# Editing a nanobody against a Sel1 repeat protein

The target was a Sel1 repeat family protein from Parvularcula, possibly a single domain of it: MSIETRIEEILSAERVPSADEMYRMGIEASTGVEGGGVDLVAAHKWFNLAALQGNEEAMFYRRQITEEMDSRQVAAAQRDAREWLRKHRPAVTPAA

The starting binder was a 112-residue nanobody: EVQLVESGGGLVQAGGSLRLSCVASGIDIEDSMHAWYRQPPGNERDWVATIDDDLAAYADSVKGRFTVSRDNAKNTLYLQMNSLEPEDTATYYCWDVDSDIWGQGTLVTVSS

Predicted complex (target, then binder):
């Protein structure tokens, strides 16, 4: 996600990342950006949100990085994903 | 052993409804993310819907017409399909995302 894209999201206030954008955010967190570190909790959060919306690569990587995480890290990532959904109201609905 | 078995497919006229079932054994469905996929004849498999705990999401092409649900007591996933169109003709598969186990598929044919 570019700086220009992030600025547009702030100005919009209503724009929610697409599943593909969420997947890319997960990749960035799982590999670390230049000058930053790997954050598997953040990566799992973004992959979980993308996977829920049908991003198949996120479904795969969510499974893969879970093997490198302990149960507390996975629980934190799941909690963060639910909190994100509560705040942003994406195209995810309660199960019937 | 883990198994998923789809049923409920068949022939239906456009505008009609069907409910597909996916019965799981060897796992508890409430502990995993599940998805429905479909493969139209001669085409690649397409995502239809995902369910995880109390959350669901849908492909744009089925939004408002299809509803995914589950009954944890029966260890069964459902896909309610309303307002069916000929373009919905496909073999429908359920998938346990976390264990990477697929069902055998159930054929849905929608005639015009």
């Amino acid at each position: 996600m570019s700086i220009e894209t992030r600025i547009e999201e702030i100005l919009s206030a209503e724009r929610v990342p697409s599943a593909d954008e969420m997947y890319r955010m997960g990749i960035e967190a799982s590999t670390g950006v230049e000058g930053g570190g790997v954050d598997l909790v953040a990566a799992h959060k973004w992959f979980n949100l993308a996977a829920l919306q049908g991003n198949e690569e996120a479904m795969f990587y969510r499974r893969q990085i879970t093997e490198e995480m302990d149960s507390r890290q996975v629980a934190a990532a799941q909690r963060d994903a639910r909190e994100w959904l509560r705040k942003h109201r994406p195209a995810v609905t309660p199960a019937a | 052993e883990v198994q998923l078995v789809e049923s409920g497919g068949g022939l239906v006229q456009a505008g009609g409804s069907l409910r597909l079932s996916c019965v799981a054994s060897g796992i508890d469905i409430e502990d995993s993310m599940h998805a429905w996929y479909r493969q139209p004849p001669g085409n690649e498999r397409d995502w239809v819907a995902t369910i995880d705990d109390d959350l669901a999401a849908y492909a744009d092409s089925v939004k408002g017409r299809f509803t995914v649900s589950r009954d944890n007591a029966k260890n069964t996933l459902y896909l309610q399909m309303n307002s069916l169109e000929p373009e919905d003709t496909a073999t429908y598969y359920c998938w346990d995302v976390d264990s990477d186990i697929w069902g055998q598929g159930t054929l849905v044919t929608v005639s015009s």

The nanobody sat against helices bearing the target's nonpolar Ala51, Leu52 and Met59 and positively charged Arg62, Arg63 and Arg82. Its CDR2 and CDR3 loops made most of the contacts, with CDR2 also reaching the target's C-terminal tail. Numbering is sequential along each chain, not an antibody scheme.

All structures and rankings here were computed, and none was checked by experiment.

## 1. Isoleucine 29 to leucine, leucine 55 to methionine

In CDR1, Ile29 had no stable target contact, while CDR2's Leu55 rested against the target's Leu52 and Val92. The design ranked lower than the start. It could not be placed reliably on the target, so contacts offered no explanation.

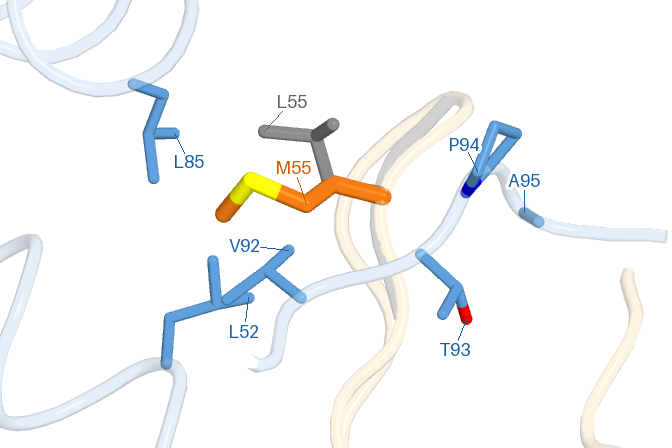
Leucine 55 (gray) to methionine (orange), overlaid on the earlier pose, with target Leu52, Leu85 and Val92 in blue. Here and below, any dashes link polar atoms that lie close in one sampled model; the text counts only contacts that most of the models share.

## 2. Aspartate 52 to tyrosine, alanine 57 to glycine

In CDR2, Asp52 grazed the target's Asn48 and Leu52, and Ala57 leaned on that same leucine. Ranking higher, this became the best design so far. Tyr52 lay against target Asn48, Arg62 and Gln78, hydrogen bonding to the last two. Filling that space probably helped, though the glycine's effect was not isolated.

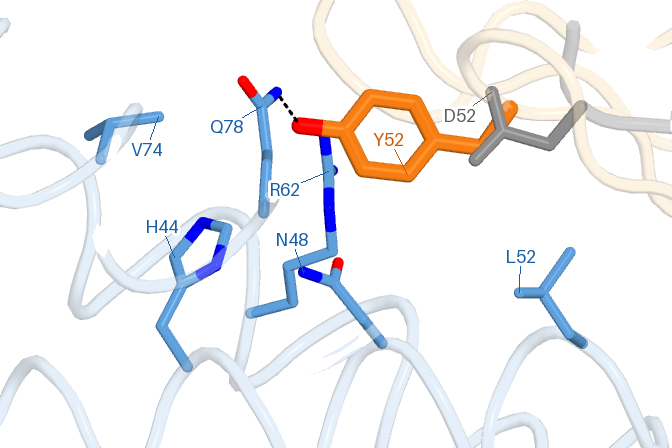
Aspartate 52 to tyrosine, with target Asn48, Arg62 and Gln78.

## 3. Methionine 33 to glutamate, aspartate 53 to glutamate

CDR1's Met33 touched target Ala51 and Arg62, and CDR2's Asp53 formed a salt bridge with target Arg82. The pair ranked far lower than design 2. Both glutamates made salt bridges, but target Ala51 lost its contact with binder position 33 and a hydrogen bond from binder Thr50. Putting charge beside a nonpolar patch may have been costly.

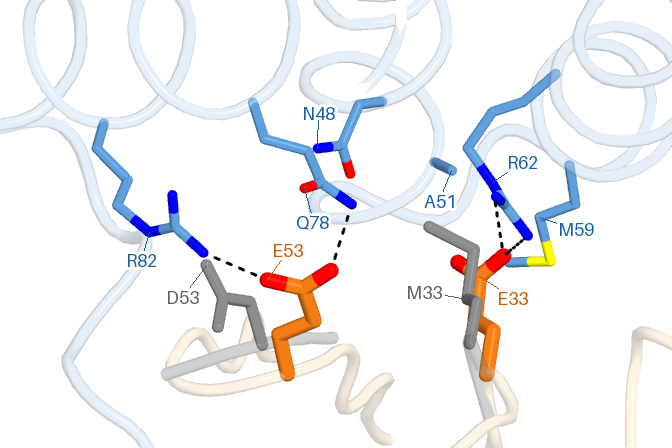
Methionine 33 and aspartate 53 to glutamate, with target Ala51, Arg62 and Arg82.

## 4. Tyrosine 52 to leucine

The binder's Tyr52 contacted target Asn48, Arg62 and Gln78. Leucine ranked higher, replacing design 2 as the best design so far. It kept those neighbors without the hydrogen bonds, suggesting that fit mattered more here than polar bonding.

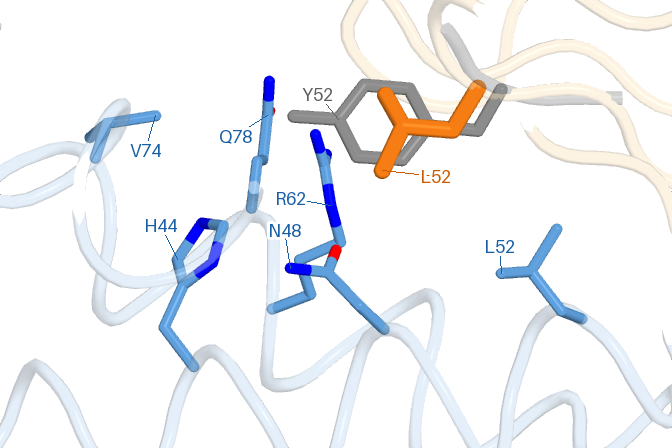
Tyrosine 52 to leucine, with target Asn48, Arg62 and Gln78.

## 5. Methionine 33 to isoleucine, leucine 52 to isoleucine

Binder Met33 met target Ala51 and Arg62, while binder Leu52 met target Asn48, Arg62 and Gln78. The result ranked lower than design 4. Ile33 touched target Met59 instead, Ile52 lost target Arg62 and Gln78, and binder Asp53 lost its salt bridge. Branching next to the backbone may have fitted poorly at either position.

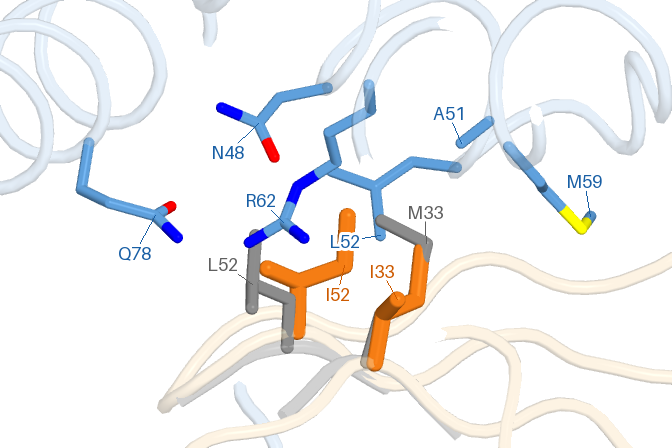
Methionine 33 and leucine 52 to isoleucine, with target Asn48, Met59 and Arg62.

## 6. Alanine 56 to leucine, valine 97 to tyrosine

CDR2's Ala56 held the target's tail at Thr93 and Ala95. CDR3's Val97 touched target Met59 and made a backbone hydrogen bond to target Arg63. This design ranked far lower than design 4. No dependable pose emerged, so crowding by the larger side chains was only a guess.

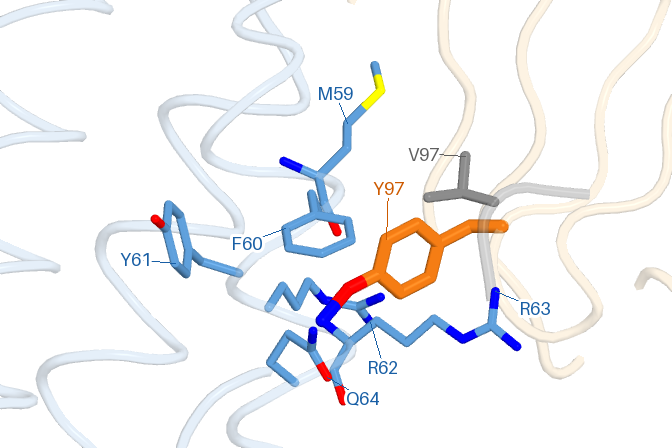
Valine 97 to tyrosine, with target Met59, Arg62 and Arg63.

## 7. Alanine 56 to threonine

Binder Ala56 bonded backbone to backbone with target Thr93 and lay against target Ala95. Threonine ranked about level with design 4. Several tail contacts disappeared, including those of binder Ile51, Asp54 and Ser69, so the tail seemed to contribute little.

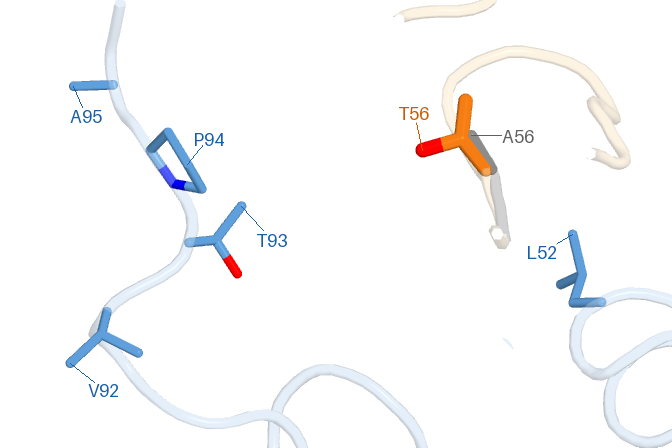
Alanine 56 to threonine, with target Leu52, Thr93 and Ala95.

## 8. Aspartate 98 to tryptophan

In CDR3, Asp98 formed a salt bridge with target Arg62. Against design 4, tryptophan ranked far lower. It reached target Asn48, Gln78 and Arg82, but the bridge was gone, as was another between binder Asp54 and target Arg82. The new contacts apparently could not replace those charge pairs.

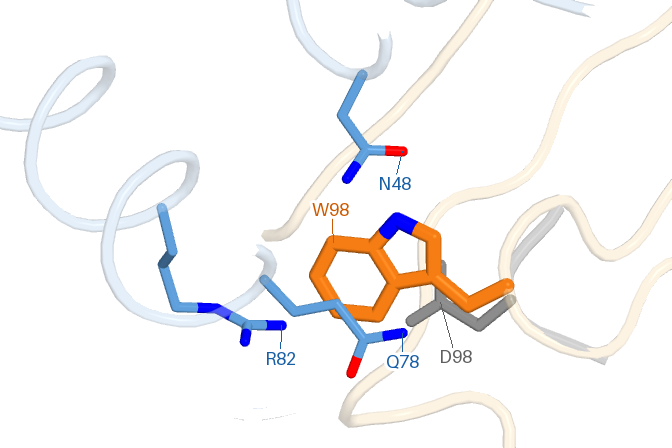
Aspartate 98 to tryptophan, with the earlier binder overlaid on the new pose beside target Asn48, Gln78 and Arg82.

## 9. Isoleucine 29 to leucine

Binder Ile29 had no lasting contact with the target. The ranking was essentially unchanged from design 4, which stayed the best design so far. Leucine made no lasting contact either, which probably explained the tolerance.

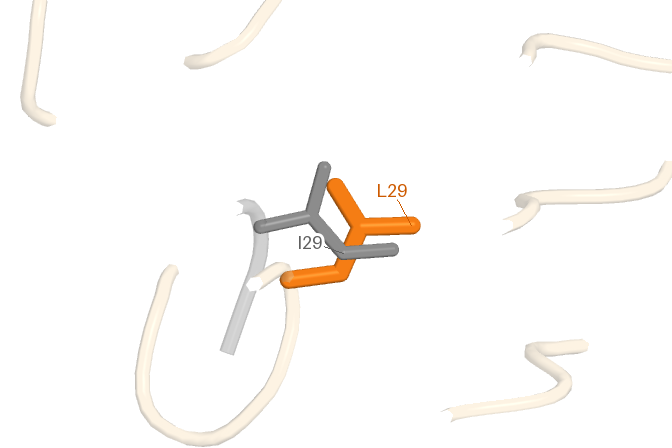
Isoleucine 29 to leucine, with no target residue near enough to draw.

## 10. Leucine 52 to aspartate, aspartate 54 to tryptophan

Binder Leu52 sat against target Asn48, Arg62 and Gln78, while Asp54 in the same loop paired with target Arg82 and bonded to the tail. Together the edits ranked far lower than design 4. Asp52 made only a hydrogen bond to target Asn48, and Trp54 kept the tail bond, but binder positions 53 and 54 lost their salt bridges. Both packing and charge pairing probably suffered.

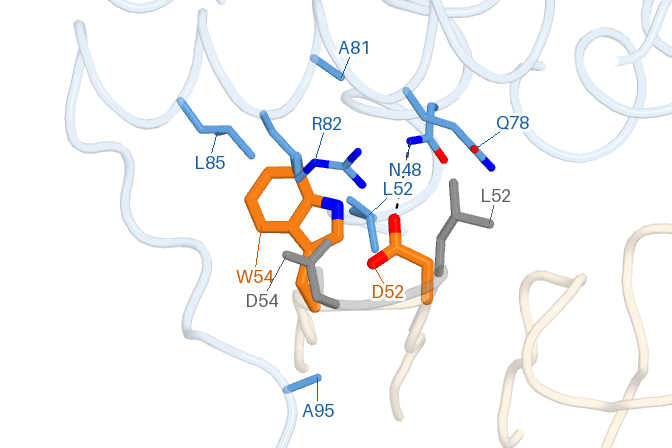
Leucine 52 to aspartate and aspartate 54 to tryptophan, with target Asn48, Gln78 and Arg82.

## 11. Methionine 33 to leucine, serine 99 to asparagine

Binder Met33 contacted target Ala51 and Arg62, and CDR3's Ser99 brushed target Arg63. The design ranked alongside design 4 and was not kept. Leu33 met target Met59 and Arg62, while Asn99 found no regular partner. Leucine seemed an adequate nonpolar substitute.

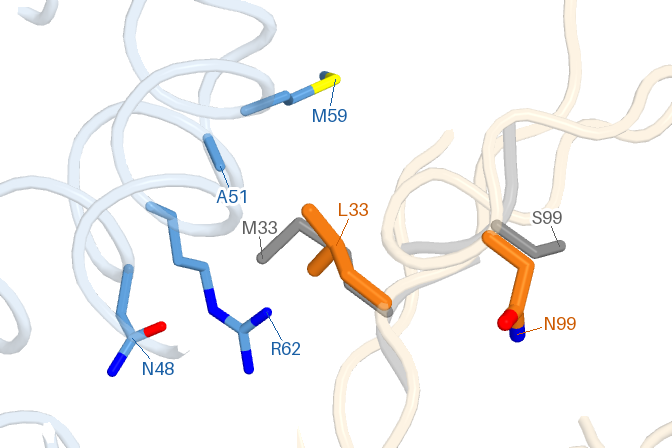
Methionine 33 to leucine and serine 99 to asparagine, with target Ala51, Met59 and Arg62.

## 12. Isoleucine 51 to valine, serine 99 to glutamate

CDR2's Ile51 touched target Ala95, and binder Ser99 skimmed target Arg63. With the ranking about the same, design 4 remained the best design so far. Neither new residue engaged the target consistently, suggesting that both positions were peripheral.

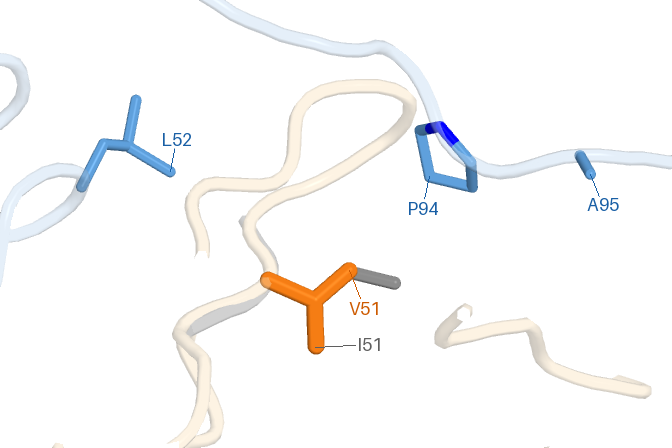
Isoleucine 51 to valine, with target Leu52, Pro94 and Ala95.

## 13. Leucine 52 to serine, aspartate 98 to tyrosine

The binder's Leu52 and Asp98 both engaged target Arg62, through packing and charge respectively. This combination ranked far lower than design 4. Neither replacement held a contact and the pose shifted, plausibly because two anchors went at once.

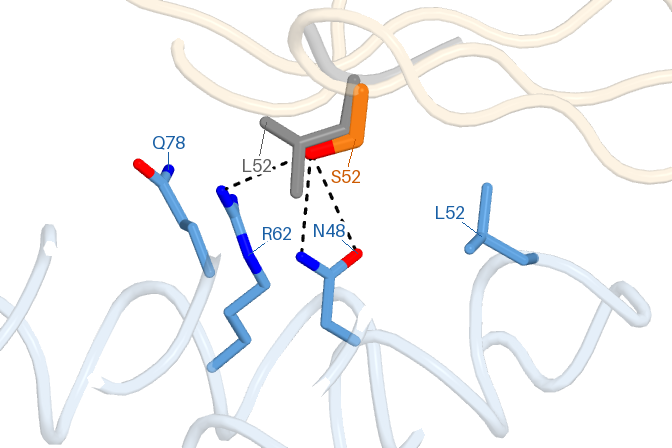
Leucine 52 to serine, with target Asn48, Arg62 and Gln78.

## 14. Aspartate 98 to alanine

Binder Asp98 paired with target Arg62. Alanine ranked lower than design 4. It made only a glancing contact with target Arg63. Because this edit removed charge without adding bulk, it gave the clearest sign that the salt bridge mattered.

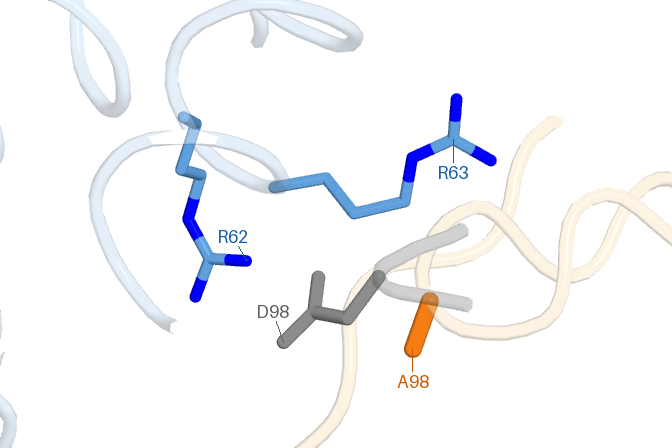
Aspartate 98 to alanine, with target Arg62 and Arg63.

## 15. Leucine 52 to arginine

Binder Leu52 nestled among target Asn48, Arg62 and Gln78. Compared with design 4, arginine ranked lower. Its positive charge landed near target Arg62, making repulsion a likely cause.

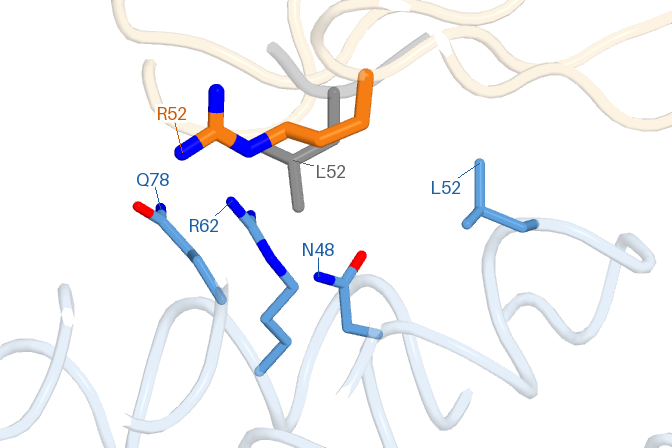
Leucine 52 to arginine, with target Asn48, Arg62 and Gln78.

## 16. Threonine 50 to leucine

CDR2's Thr50 touched target Ala51 and Leu52 and hydrogen bonded to that alanine's backbone. The edit ranked lower than design 4. Leucine kept the packing and added target Met59, but lacked a hydroxyl for the bond, which was apparently worth more.

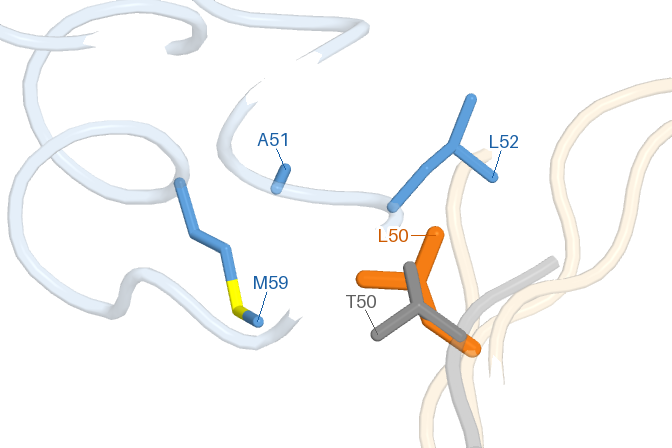
Threonine 50 to leucine, with target Ala51, Leu52 and Met59.

## 17. Aspartate 53 to glycine, leucine 55 to methionine

Binder Asp53 paired with target Arg82, while binder Leu55 lay against target Leu52, Arg82 and Leu85. This ranked higher than design 4 and became the best design so far. Gly53 gave up the salt bridge, but Met55 kept leucine's contacts and added target Ala81.

Glycine may have let the loop settle around the longer side chain. Neither edit could be credited alone, and Met55 had also appeared in the lower-ranking design 1, so context probably mattered.

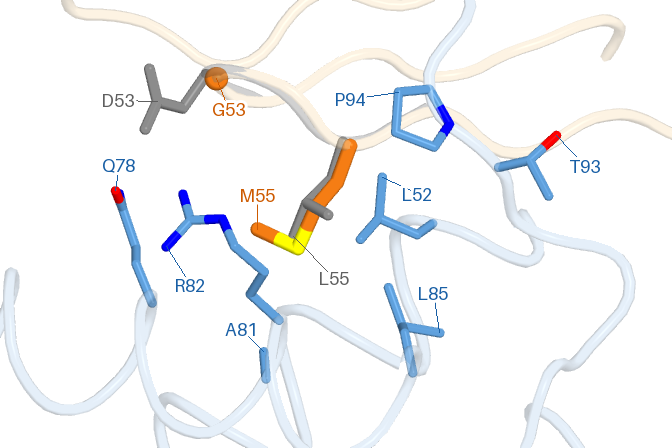
Aspartate 53 to glycine and leucine 55 to methionine, with target Ala81, Arg82 and Leu85.

## 18. Leucine 52 to histidine, tyrosine 58 to tryptophan

Binder Leu52 now contacted target Asn48 and Gln78, while CDR2's Tyr58 grazed target Leu52 and the tail. The design ranked lower than design 17. His52 hydrogen bonded to target Asn48 and Gln78, and Trp58 stayed marginal. As with tyrosine at 52, polar bonds seemed no substitute for leucine's fit, though Trp58 may have contributed.

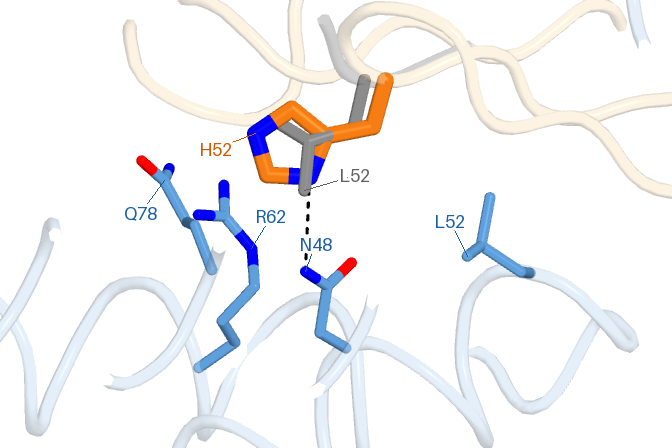
Leucine 52 to histidine, with target Asn48, Arg62 and Gln78.

## What this target wants

Design 17 was the overall best, ranking far higher than the start with a confidently predicted interface. It carried Leu52, Gly53, Met55 and Gly57, all in CDR2.

Its sequence was: EVQLVESGGGLVQAGGSLRLSCVASGIDIEDSMHAWYRQPPGNERDWVATILGDMAGYADSVKGRFTVSRDNAKNTLYLQMNSLEPEDTATYYCWDVDSDIWGQGTLVTVSS

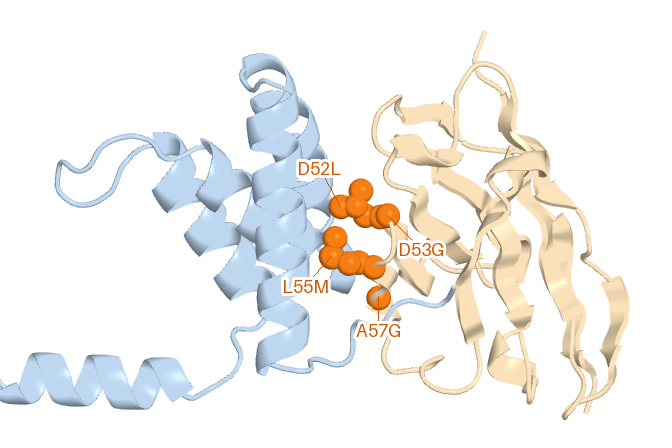
The final complex, with the target pale blue, the binder pale orange and side chains that differ from the start as orange spheres.

The predictions favored leucine at binder position 52, against target Asn48 and Gln78. They also favored methionine at 55, together with glycine at 53, against target Leu52, Ala81, Arg82 and Leu85. At binder position 33, nonpolar methionine or leucine appeared suitable.

Among polar contacts, they favored binder Thr50's hydrogen bond to target Ala51 and binder Asp98's salt bridge with target Arg62. Binder Asp54's bridge to target Arg82 also looked useful, though it was never edited alone. The binder's Tyr37, Trp47, Trp95, Val97 and Asp100 completed the interface, but their individual roles went untested. Binder positions 29, 51 and 99 tolerated the edits tried, and the target's tail seemed dispensable.

The predictions argued against arginine at binder position 52, leucine at 50 and removing the acid at 98. Paired edits also cast doubt on small polar residues at 52, charge at 33 and extra bulk at 54, 56 or 97.